Researcher: The target is dynactin subunit 5 from Fistulifera solaris: MTENDETNDETNDYIVTTTSHCYISRRATLANAAQMELKGRSVIQEGVQLHATRIGRFTHIQSHTTIQAPTAGETLIPVTIGSHTWMGGHVQSHAAAIGSCCHIGDHVRLGERVILKDAVIIAPHVHIPADTVIPPFTYVSANGNWKELPPAILVELQEQCQNYYYHEFRAHKESI

The starting nanobody, numbered sequentially, is: EVQLVESGGGLVQAGGSLRLSCVASGITLGNFESAWYRQPPGNERDWVATIFGKFTFYADSVKGRFTVSRDNAKNTLYLQMNSLEPEDTATYYCWDARHSIWGQGTLVTVSS

Backbone model:
């Protein structure tokens, strides 16, 4: 960076991590940095609020989503989110853990100590009550029905997050 | 600008069929999650159908009567509605997960 930081900040919407190649919006809030970890190639959009969160690779969190560890007495335990997971916009999560290859729709609310296992798809506007454990390969519809997902869905979930990073987000960012 | 535009709604007699379209512009739908929702008069939006890659899922009330599909060459999501019932009367909305965006809706009225 050879220019004054004051002039560059208005035109640069994202911090790019040098080793892990994550894109973090300058309008996102990452609290308790000592307990934060992003393993790589993940995109954190504007208005996202992360508190003590560890995130795998190719995991993307859309605008205005809040992720906070569940309230468990005075001890804060970091939230883990796996790899290849899509978190929609305006999600409010108090989950203890979210697996890999999950796809969480917009405006989903995850209650205290919720655990989402791997390959869980949640429709928009769903509320998952506190202490719920959703088993792997589960689709949760807006009407509250749980349906089993075929194992082949795993490749689709992984590819969507990889394609988003390389072919949608980065491609759009570089063309501007 | 990103937008979704629904069309194909209208008035139809019970037992009839309609095909709704949702054209995306400013984005590519691709294989990402897309869905149809409906809002009956005076009620909350209800989920109707989801397409995720090549996989489709349906609300119990429409299974076997409705079919969701996507034509990536036309960047368009479809909802084929057969054996329509008065209870299917609603404004139908499409939704795109990647951009967290809703269409403006198209009204379907099913008369007895």
């Amino acid at each position: 960076m050879t220019e004054n930081d004051e002039t560059n900040d208005e035109t640069n919407d994202y911090i790019v991590t040098t080793t892990s190649h994550c894109y973090i919006s300058r309008r996102a809030t990452l609290a308790n940095a000592a307990q934060m970890e992003l393993k790589g190639r993940s995109v954190i959009q504007e208005g996202v609020q992360l508190h003590a969160t560890r995130i795998g690779r190719f995991t993307h969190i859309q605008s205005h989503t809040t992720i906070q560890a569940p309230t468990a007495g005075e001890t804060l335990i970091p939230v883990t989110i796996g790899s290849h997971t899509w978190m929609g916009g305006h999600v409010q999560s108090h989950a203890a853990a979210i697996g890999s290859c999950c796809h969480i729709g917009d405006h989903v609310r995850l209650g205290e100590r919720v655990i989402l296992k791997d390959a869980v798809i949640i429709a928009p506007h769903v509320h998952i009550p506190a202490d719920t454990v959703i088993p792997p390969f589960t689709y949760v519809s807006a009407n509250g029905n749980w349906k089993e997902l075929p194992p082949a869905i795993l490749v689709e979930l992984q590819e969507q997050c990889q394609n988003y990073y390389y072919h949608e987000f980065r491609a759009h960012k570089e063309s501007i | 600008e990103v937008q979704l535009v629904e069309s194909g709604g209208g008035l139809v007699q019970a037992g009839g069929s309609l095909r709704l379209s949702c054209v995306a512009s400013g984005i590519t739908l691709g294989n990402f999650e897309s869905a149809w929702y409906r809002q009956p008069p005076g009620n909350e939006r209800d989920w109707v159908a989801t397409i995720f890659g090549k996989f489709t899922f349906y609300a119990d009330s429409v299974k076997g009567r409705f079919t969701v599909s996507r034509d990536n060459a036309k960047n368009t999501l479809y909802l084929q509605m057969n054996s329509l019932e008065p209870e299917d009367t609603a404004t139908y909305y499409c939704w795109d997960a990647r951009h967290s965006i809703w269409g403006q809706g198209t009204l379907v009225t099913v008369s007895s």

Where does it sit?

Modeller: Across the target's strand residues Trp86, His103, Ile121 and Tyr139, and a helical stretch including Ile153, Glu156 and Gln160. Every structure and binding outcome here is a computed prediction, not a measurement.

Researcher: The binder's CDR2 Phe55 rests against target Pro150, Ala152 and Ile153. How does phenylalanine 55 to arginine compare with the start?

Modeller: Behind it in predicted binding, with no reliable pose. Charge probably suits that nonpolar patch poorly.

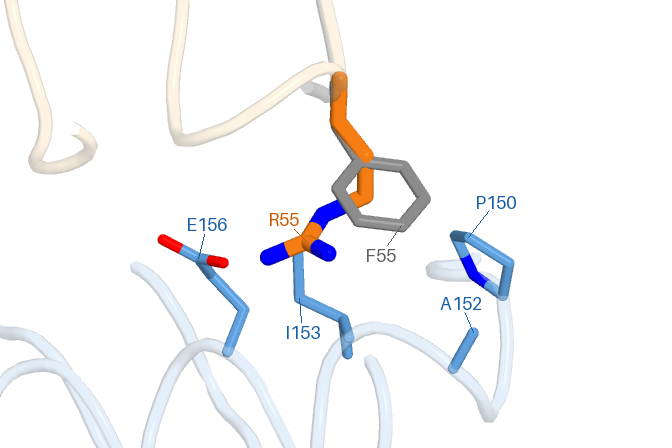
Phenylalanine 55 to arginine, overlaid on the earlier pose near Pro150, Ala152 and Ile153, with the old side chain gray, the new orange and target residues blue. Dashes in these pictures mark polar contacts in a single prediction; a bond that most other predictions lack is treated as absent in the text.

Researcher: In CDR2, Phe52 contacts target His103, Ile121, Glu156, Leu157 and Gln160, while Gly53 grazes Glu156 and Gln160. How would you classify phenylalanine 52 to leucine with glycine 53 to lysine?

Modeller: As affinity-reducing, by prediction. The pose is uncertain, and neither mutation can be singled out.

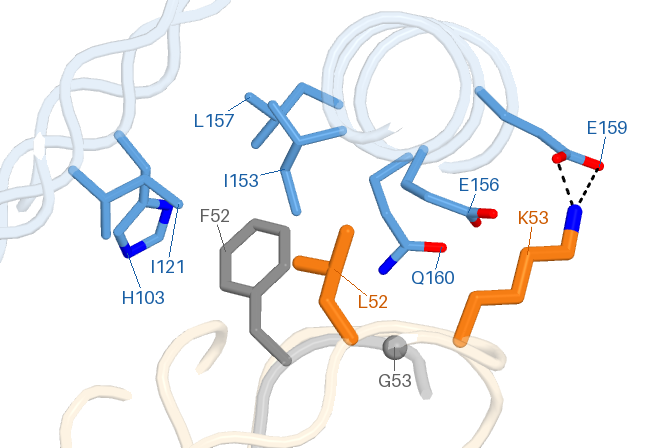
Phenylalanine 52 to leucine and glycine 53 to lysine, near Ile121, Glu156 and Gln160.

Researcher: CDR2's Thr50 hydrogen-bonds to target Tyr139. Does the binder attach better after threonine 50 to asparagine?

Modeller: No, it is predicted to attach less well. Without a dependable pose, the cause is unclear.

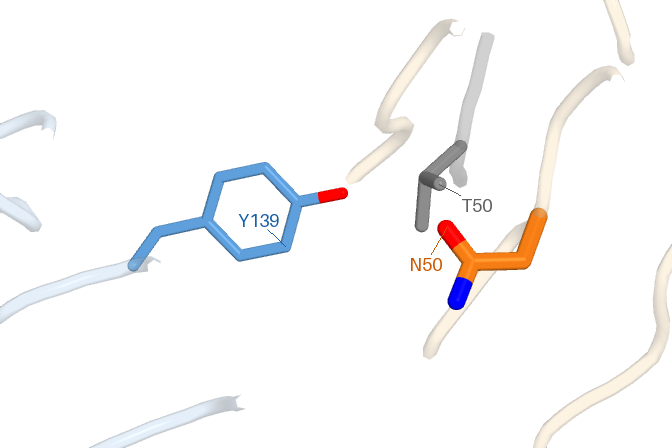
Threonine 50 to asparagine, beside Tyr139.

Researcher: Would combining glycine 53 to lysine and phenylalanine 55 to arginine, along that same target helix, loosen the hold?

Modeller: Yes, the modelled hold loosens greatly, and no convincing pose emerges. The starting design remains the incumbent.

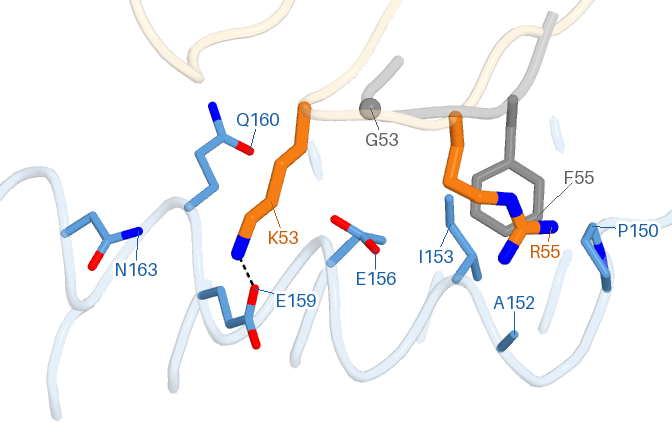
Glycine 53 to lysine and phenylalanine 55 to arginine, near Ile153, Glu156 and Glu159.

Researcher: CDR2's Tyr58 brushes target Lys147. Which way does tyrosine 58 to glutamate, with phenylalanine 52 to leucine, move binding?

Modeller: Upward, in the prediction, so both carry forward. Leu52 keeps contact with target Leu157 and Gln160, and Glu58 makes a backbone hydrogen bond with Lys147. An acid plausibly suits that lysine, but the credit cannot be divided.

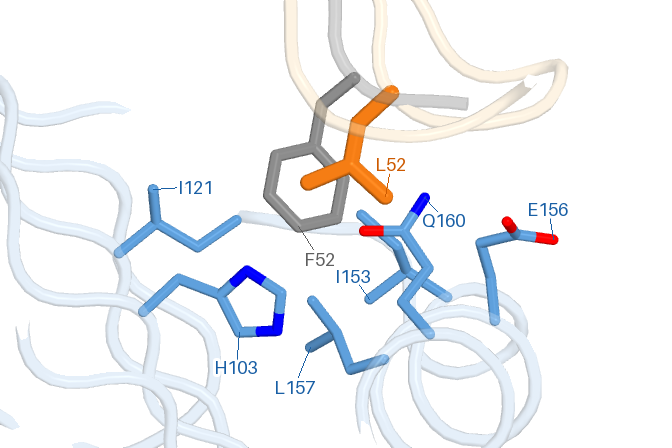
Phenylalanine 52 to leucine, near Leu157 and Gln160.

Researcher: Phe55 still covers its nonpolar patch. How does phenylalanine 55 to arginine stack up against this incumbent?

Modeller: Behind it, as computed. Arg55 lies against target Ile153 and Glu156, losing Pro150 and Ala152 without gaining a salt bridge. The patch seems to prefer a hydrophobic partner.

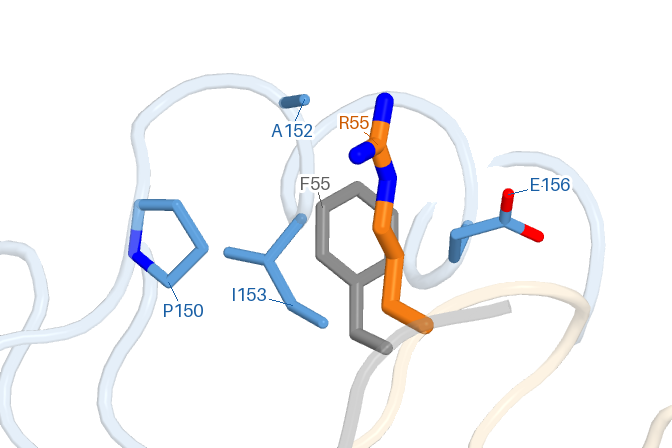
Phenylalanine 55 to arginine, near Ala152, Ile153 and Glu156.

Researcher: CDR1's Glu33 skims target His103, Ile121, Tyr139 and Gln160, while CDR2's Lys54 has no steady partner. How would you class glutamate 33 to leucine with lysine 54 to serine?

Modeller: As predicted to enhance affinity, and both stay. Leu33 settles against target His103, and Ser54 lightly meets Glu156. Removing charge from a largely nonpolar spot may help, though neither mutation is isolated.

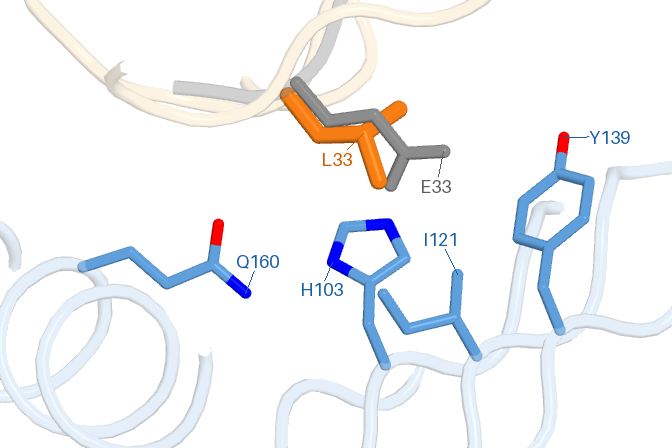
Glutamate 33 to leucine, near His103, Ile121 and Tyr139.

Researcher: CDR1's Asn31 now just grazes target Glu156. Does asparagine 31 to valine improve attachment?

Modeller: No, modelled attachment is weaker. Val31 meets target Glu159 and Asn163, polar neighbours that probably offer a hydrophobic side chain little.

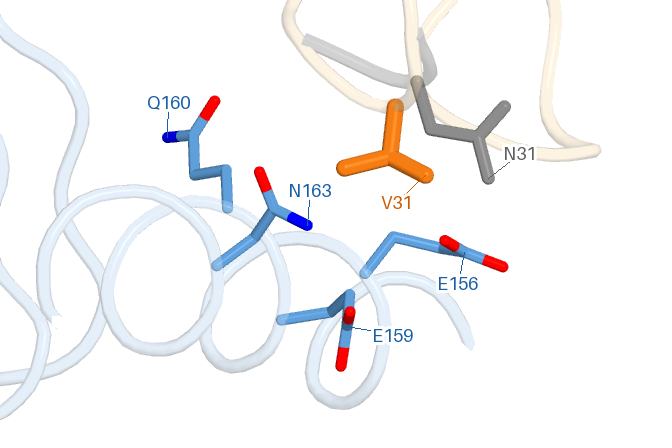
Asparagine 31 to valine, near Glu159 and Asn163.

Researcher: CDR3's Arg98 lies against target Trp86, Tyr164 and Glu168, forming a salt bridge with that glutamate. Would arginine 98 to serine loosen the hold?

Modeller: Yes, the predicted hold loosens sharply. Ser98 hardly reaches the rings, the bridge disappears, and binder Phe32 leaves target Trp86 and Gln160. Arginine's length and charge both appear useful.

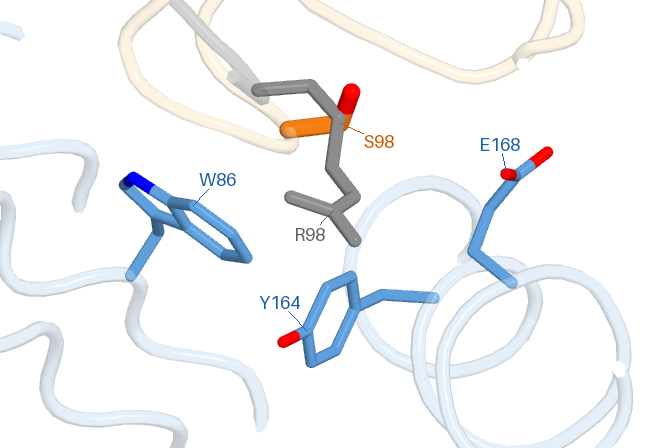
Arginine 98 to serine, near Trp86, Tyr164 and Glu168.

Researcher: Phe55 now touches target Pro150, Ala152, Ile153 and Glu156. Where does phenylalanine 55 to leucine take binding?

Modeller: Upward, as computed, giving a new incumbent. Leu55 keeps all but Pro150, and binder Phe57 reaches target Ile121, although Thr50 loses its hydrogen bond. A smaller hydrophobe may let the loop seat better.

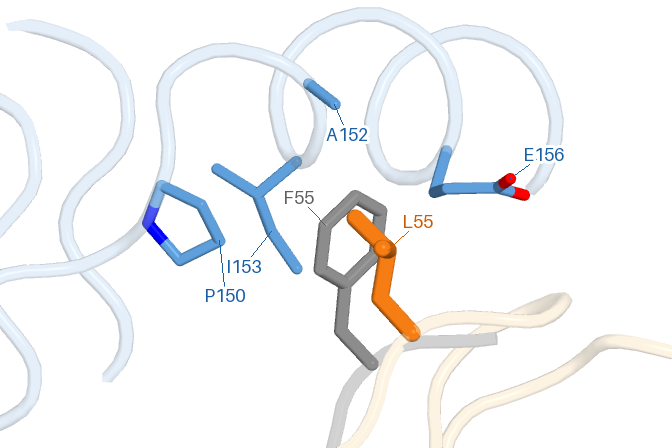
Phenylalanine 55 to leucine, near Ala152, Ile153 and Glu156.

Researcher: CDR2's Phe57 contacts target Ile121, Tyr139 and Leu149. How does phenylalanine 57 to isoleucine compare?

Modeller: Roughly level in prediction, so Phe57 stays. Ile57 trades target Ile121 for Lys147, and binder Thr50 regains its bond to Tyr139. These shifts may offset each other.

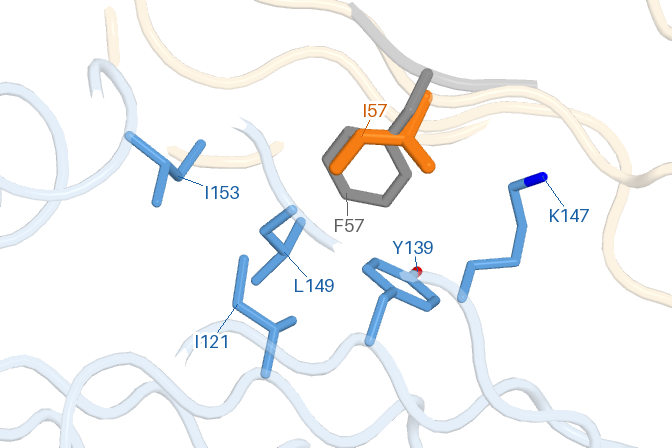
Phenylalanine 57 to isoleucine, near Ile121, Tyr139 and Leu149.

Researcher: CDR3's Ala97 brushes target His103. How would you classify alanine 97 to valine with phenylalanine 57 to valine?

Modeller: As strongly affinity-reducing in the model, with no trustworthy pose. Val57 could be too small, or Val97 too bulky.

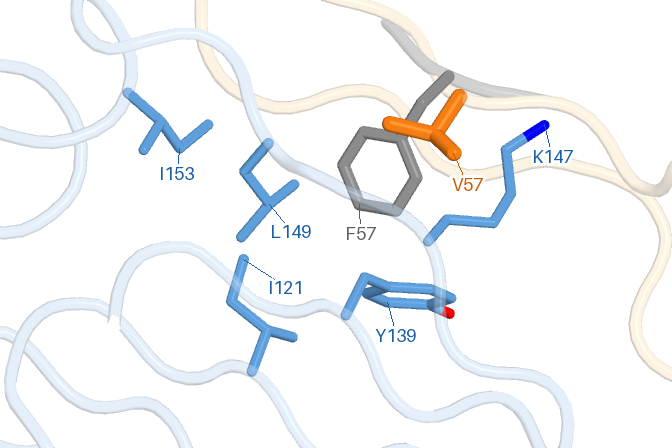
Phenylalanine 57 to valine, near Ile121, Tyr139 and Leu149.

Researcher: Binder Ser54 and Glu58 sit lightly against target Glu156 and Lys147, respectively. Is attachment better after serine 54 to histidine with glutamate 58 to tyrosine?

Modeller: No, it is expected to be weaker. Both contacts stay faint, and binder Phe57 loses target Ile121. Removing the acid near Lys147 might contribute, but the contacts explain little.

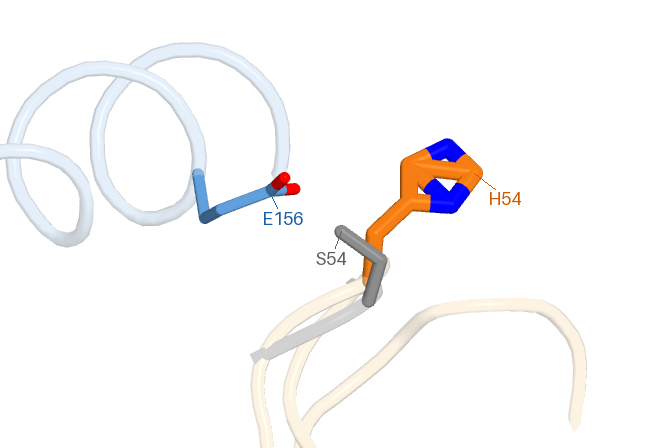
Serine 54 to histidine, beside Glu156.

Researcher: Binder Gly53 only skims target Glu156. Would glycine 53 to lysine alone loosen the hold?

Modeller: No, it is predicted to tighten it, and joins the incumbent. Lys53 forms a salt bridge with target Glu159, and binder residues 53 to 55 all make backbone hydrogen bonds with Glu156. Lysine featured in earlier losing pairs, so its benefit may depend on the surrounding loop.

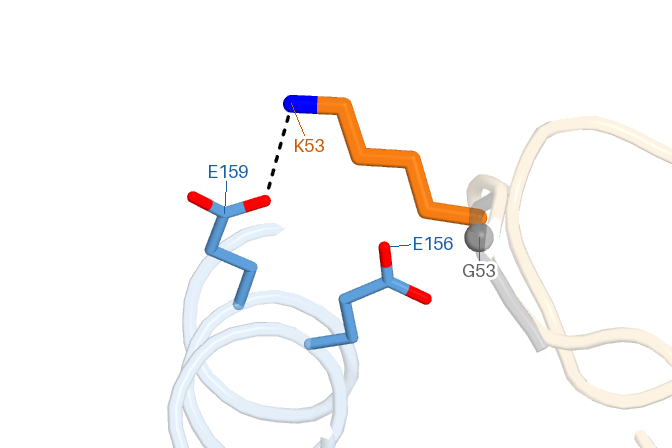
Glycine 53 to lysine, near Glu156 and Glu159.

Researcher: Binder Ser54 now bonds to target Glu156 through backbone and side chain. Which way does serine 54 to proline move binding?

Modeller: Steeply downward, in the prediction. Pro54 still touches Glu156, but lacks both a hydroxyl and a backbone NH to donate. Binder Lys53 also loses Glu156 and Glu159, suggesting a disturbed loop.

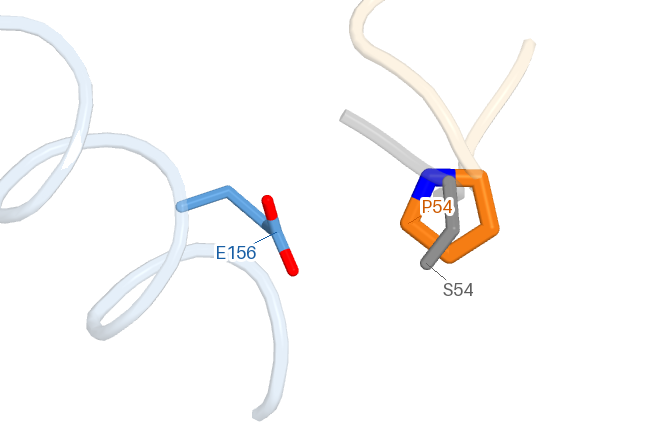
Serine 54 to proline, beside Glu156.

Researcher: Binder Leu52 nestles against target Ile153, Glu156 and Leu157, while CDR3's His99 has no steady contact. How does leucine 52 to alanine with histidine 99 to tyrosine stack up?

Modeller: Far behind in computed binding. Ala52 scarcely reaches the helix, and Tyr99 finds no lasting partner. Lost hydrophobic packing is a likely cause, though the pair leaves that unproven.

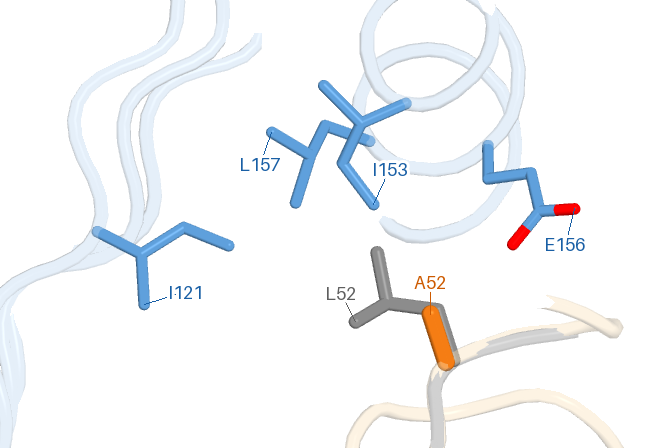
Leucine 52 to alanine, near Ile153, Glu156 and Leu157.

Researcher: CDR1's Phe32 contacts target Trp86, His103 and Gln160. Leu33 meets His103 and Ile121, with a backbone bond to Gln160. How would you class phenylalanine 32 to tryptophan with leucine 33 to valine?

Modeller: As greatly affinity-reducing, by prediction, with no settled pose. Tryptophan may crowd the site, or valine may fall short.

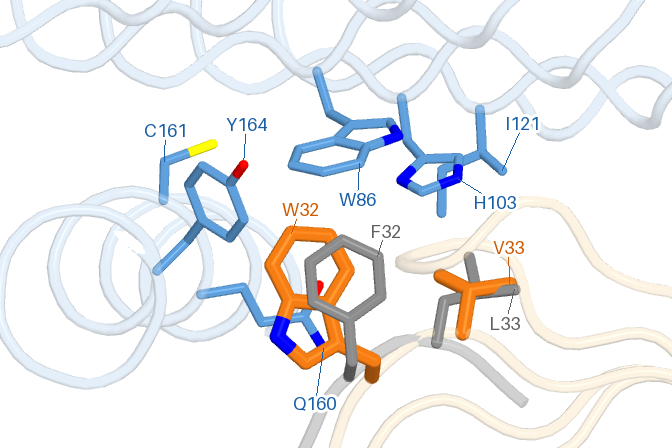
Phenylalanine 32 to tryptophan and leucine 33 to valine, near Trp86, His103 and Gln160.

Researcher: Which design comes out best?

Modeller: The one carrying Leu33, Leu52, Lys53, Ser54, Leu55 and Glu58, with a confidently modelled interface and predicted binding far above the start: EVQLVESGGGLVQAGGSLRLSCVASGITLGNFLSAWYRQPPGNERDWVATILKSLTFEADSVKGRFTVSRDNAKNTLYLQMNSLEPEDTATYYCWDARHSIWGQGTLVTVSS

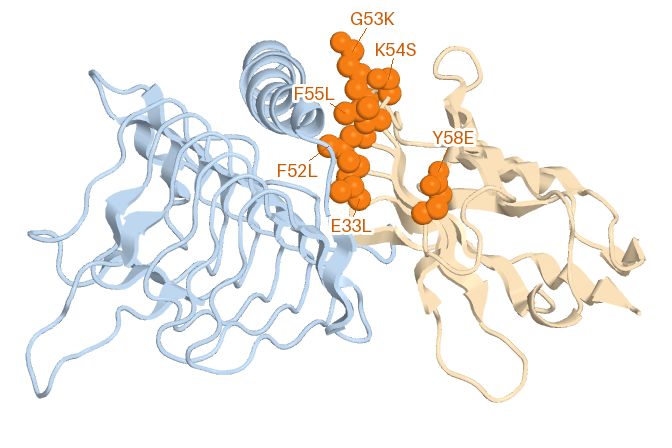
The final complex, with the target pale blue, the binder pale orange and side chains that differ from the start as orange spheres.

Researcher: What does this target want from a binder?

Modeller: The predictions favor hydrophobic cover with polar partners around it. Binder Phe32 and Leu33 cover the target's His103 region, Leu52 and Leu55 meet the helix around Ile153, and phenylalanine or isoleucine at 57 spans Tyr139 and Leu149. In that setting, binder Lys53 pairs with target Glu159, Ser54 donates hydrogen bonds to Glu156, and Arg98 reaches Trp86, Tyr164 and Glu168. Acidic Glu58 and Asp60 face target Lys147.

On the binder, the predictions argue against valine at 31, asparagine at 50, proline at 54, arginine at 55 and serine at 98. Paired mutations also cast doubt, less directly, on enlarging 32 or 97 and on shrinking 33, 52 or 57 below leucine's size.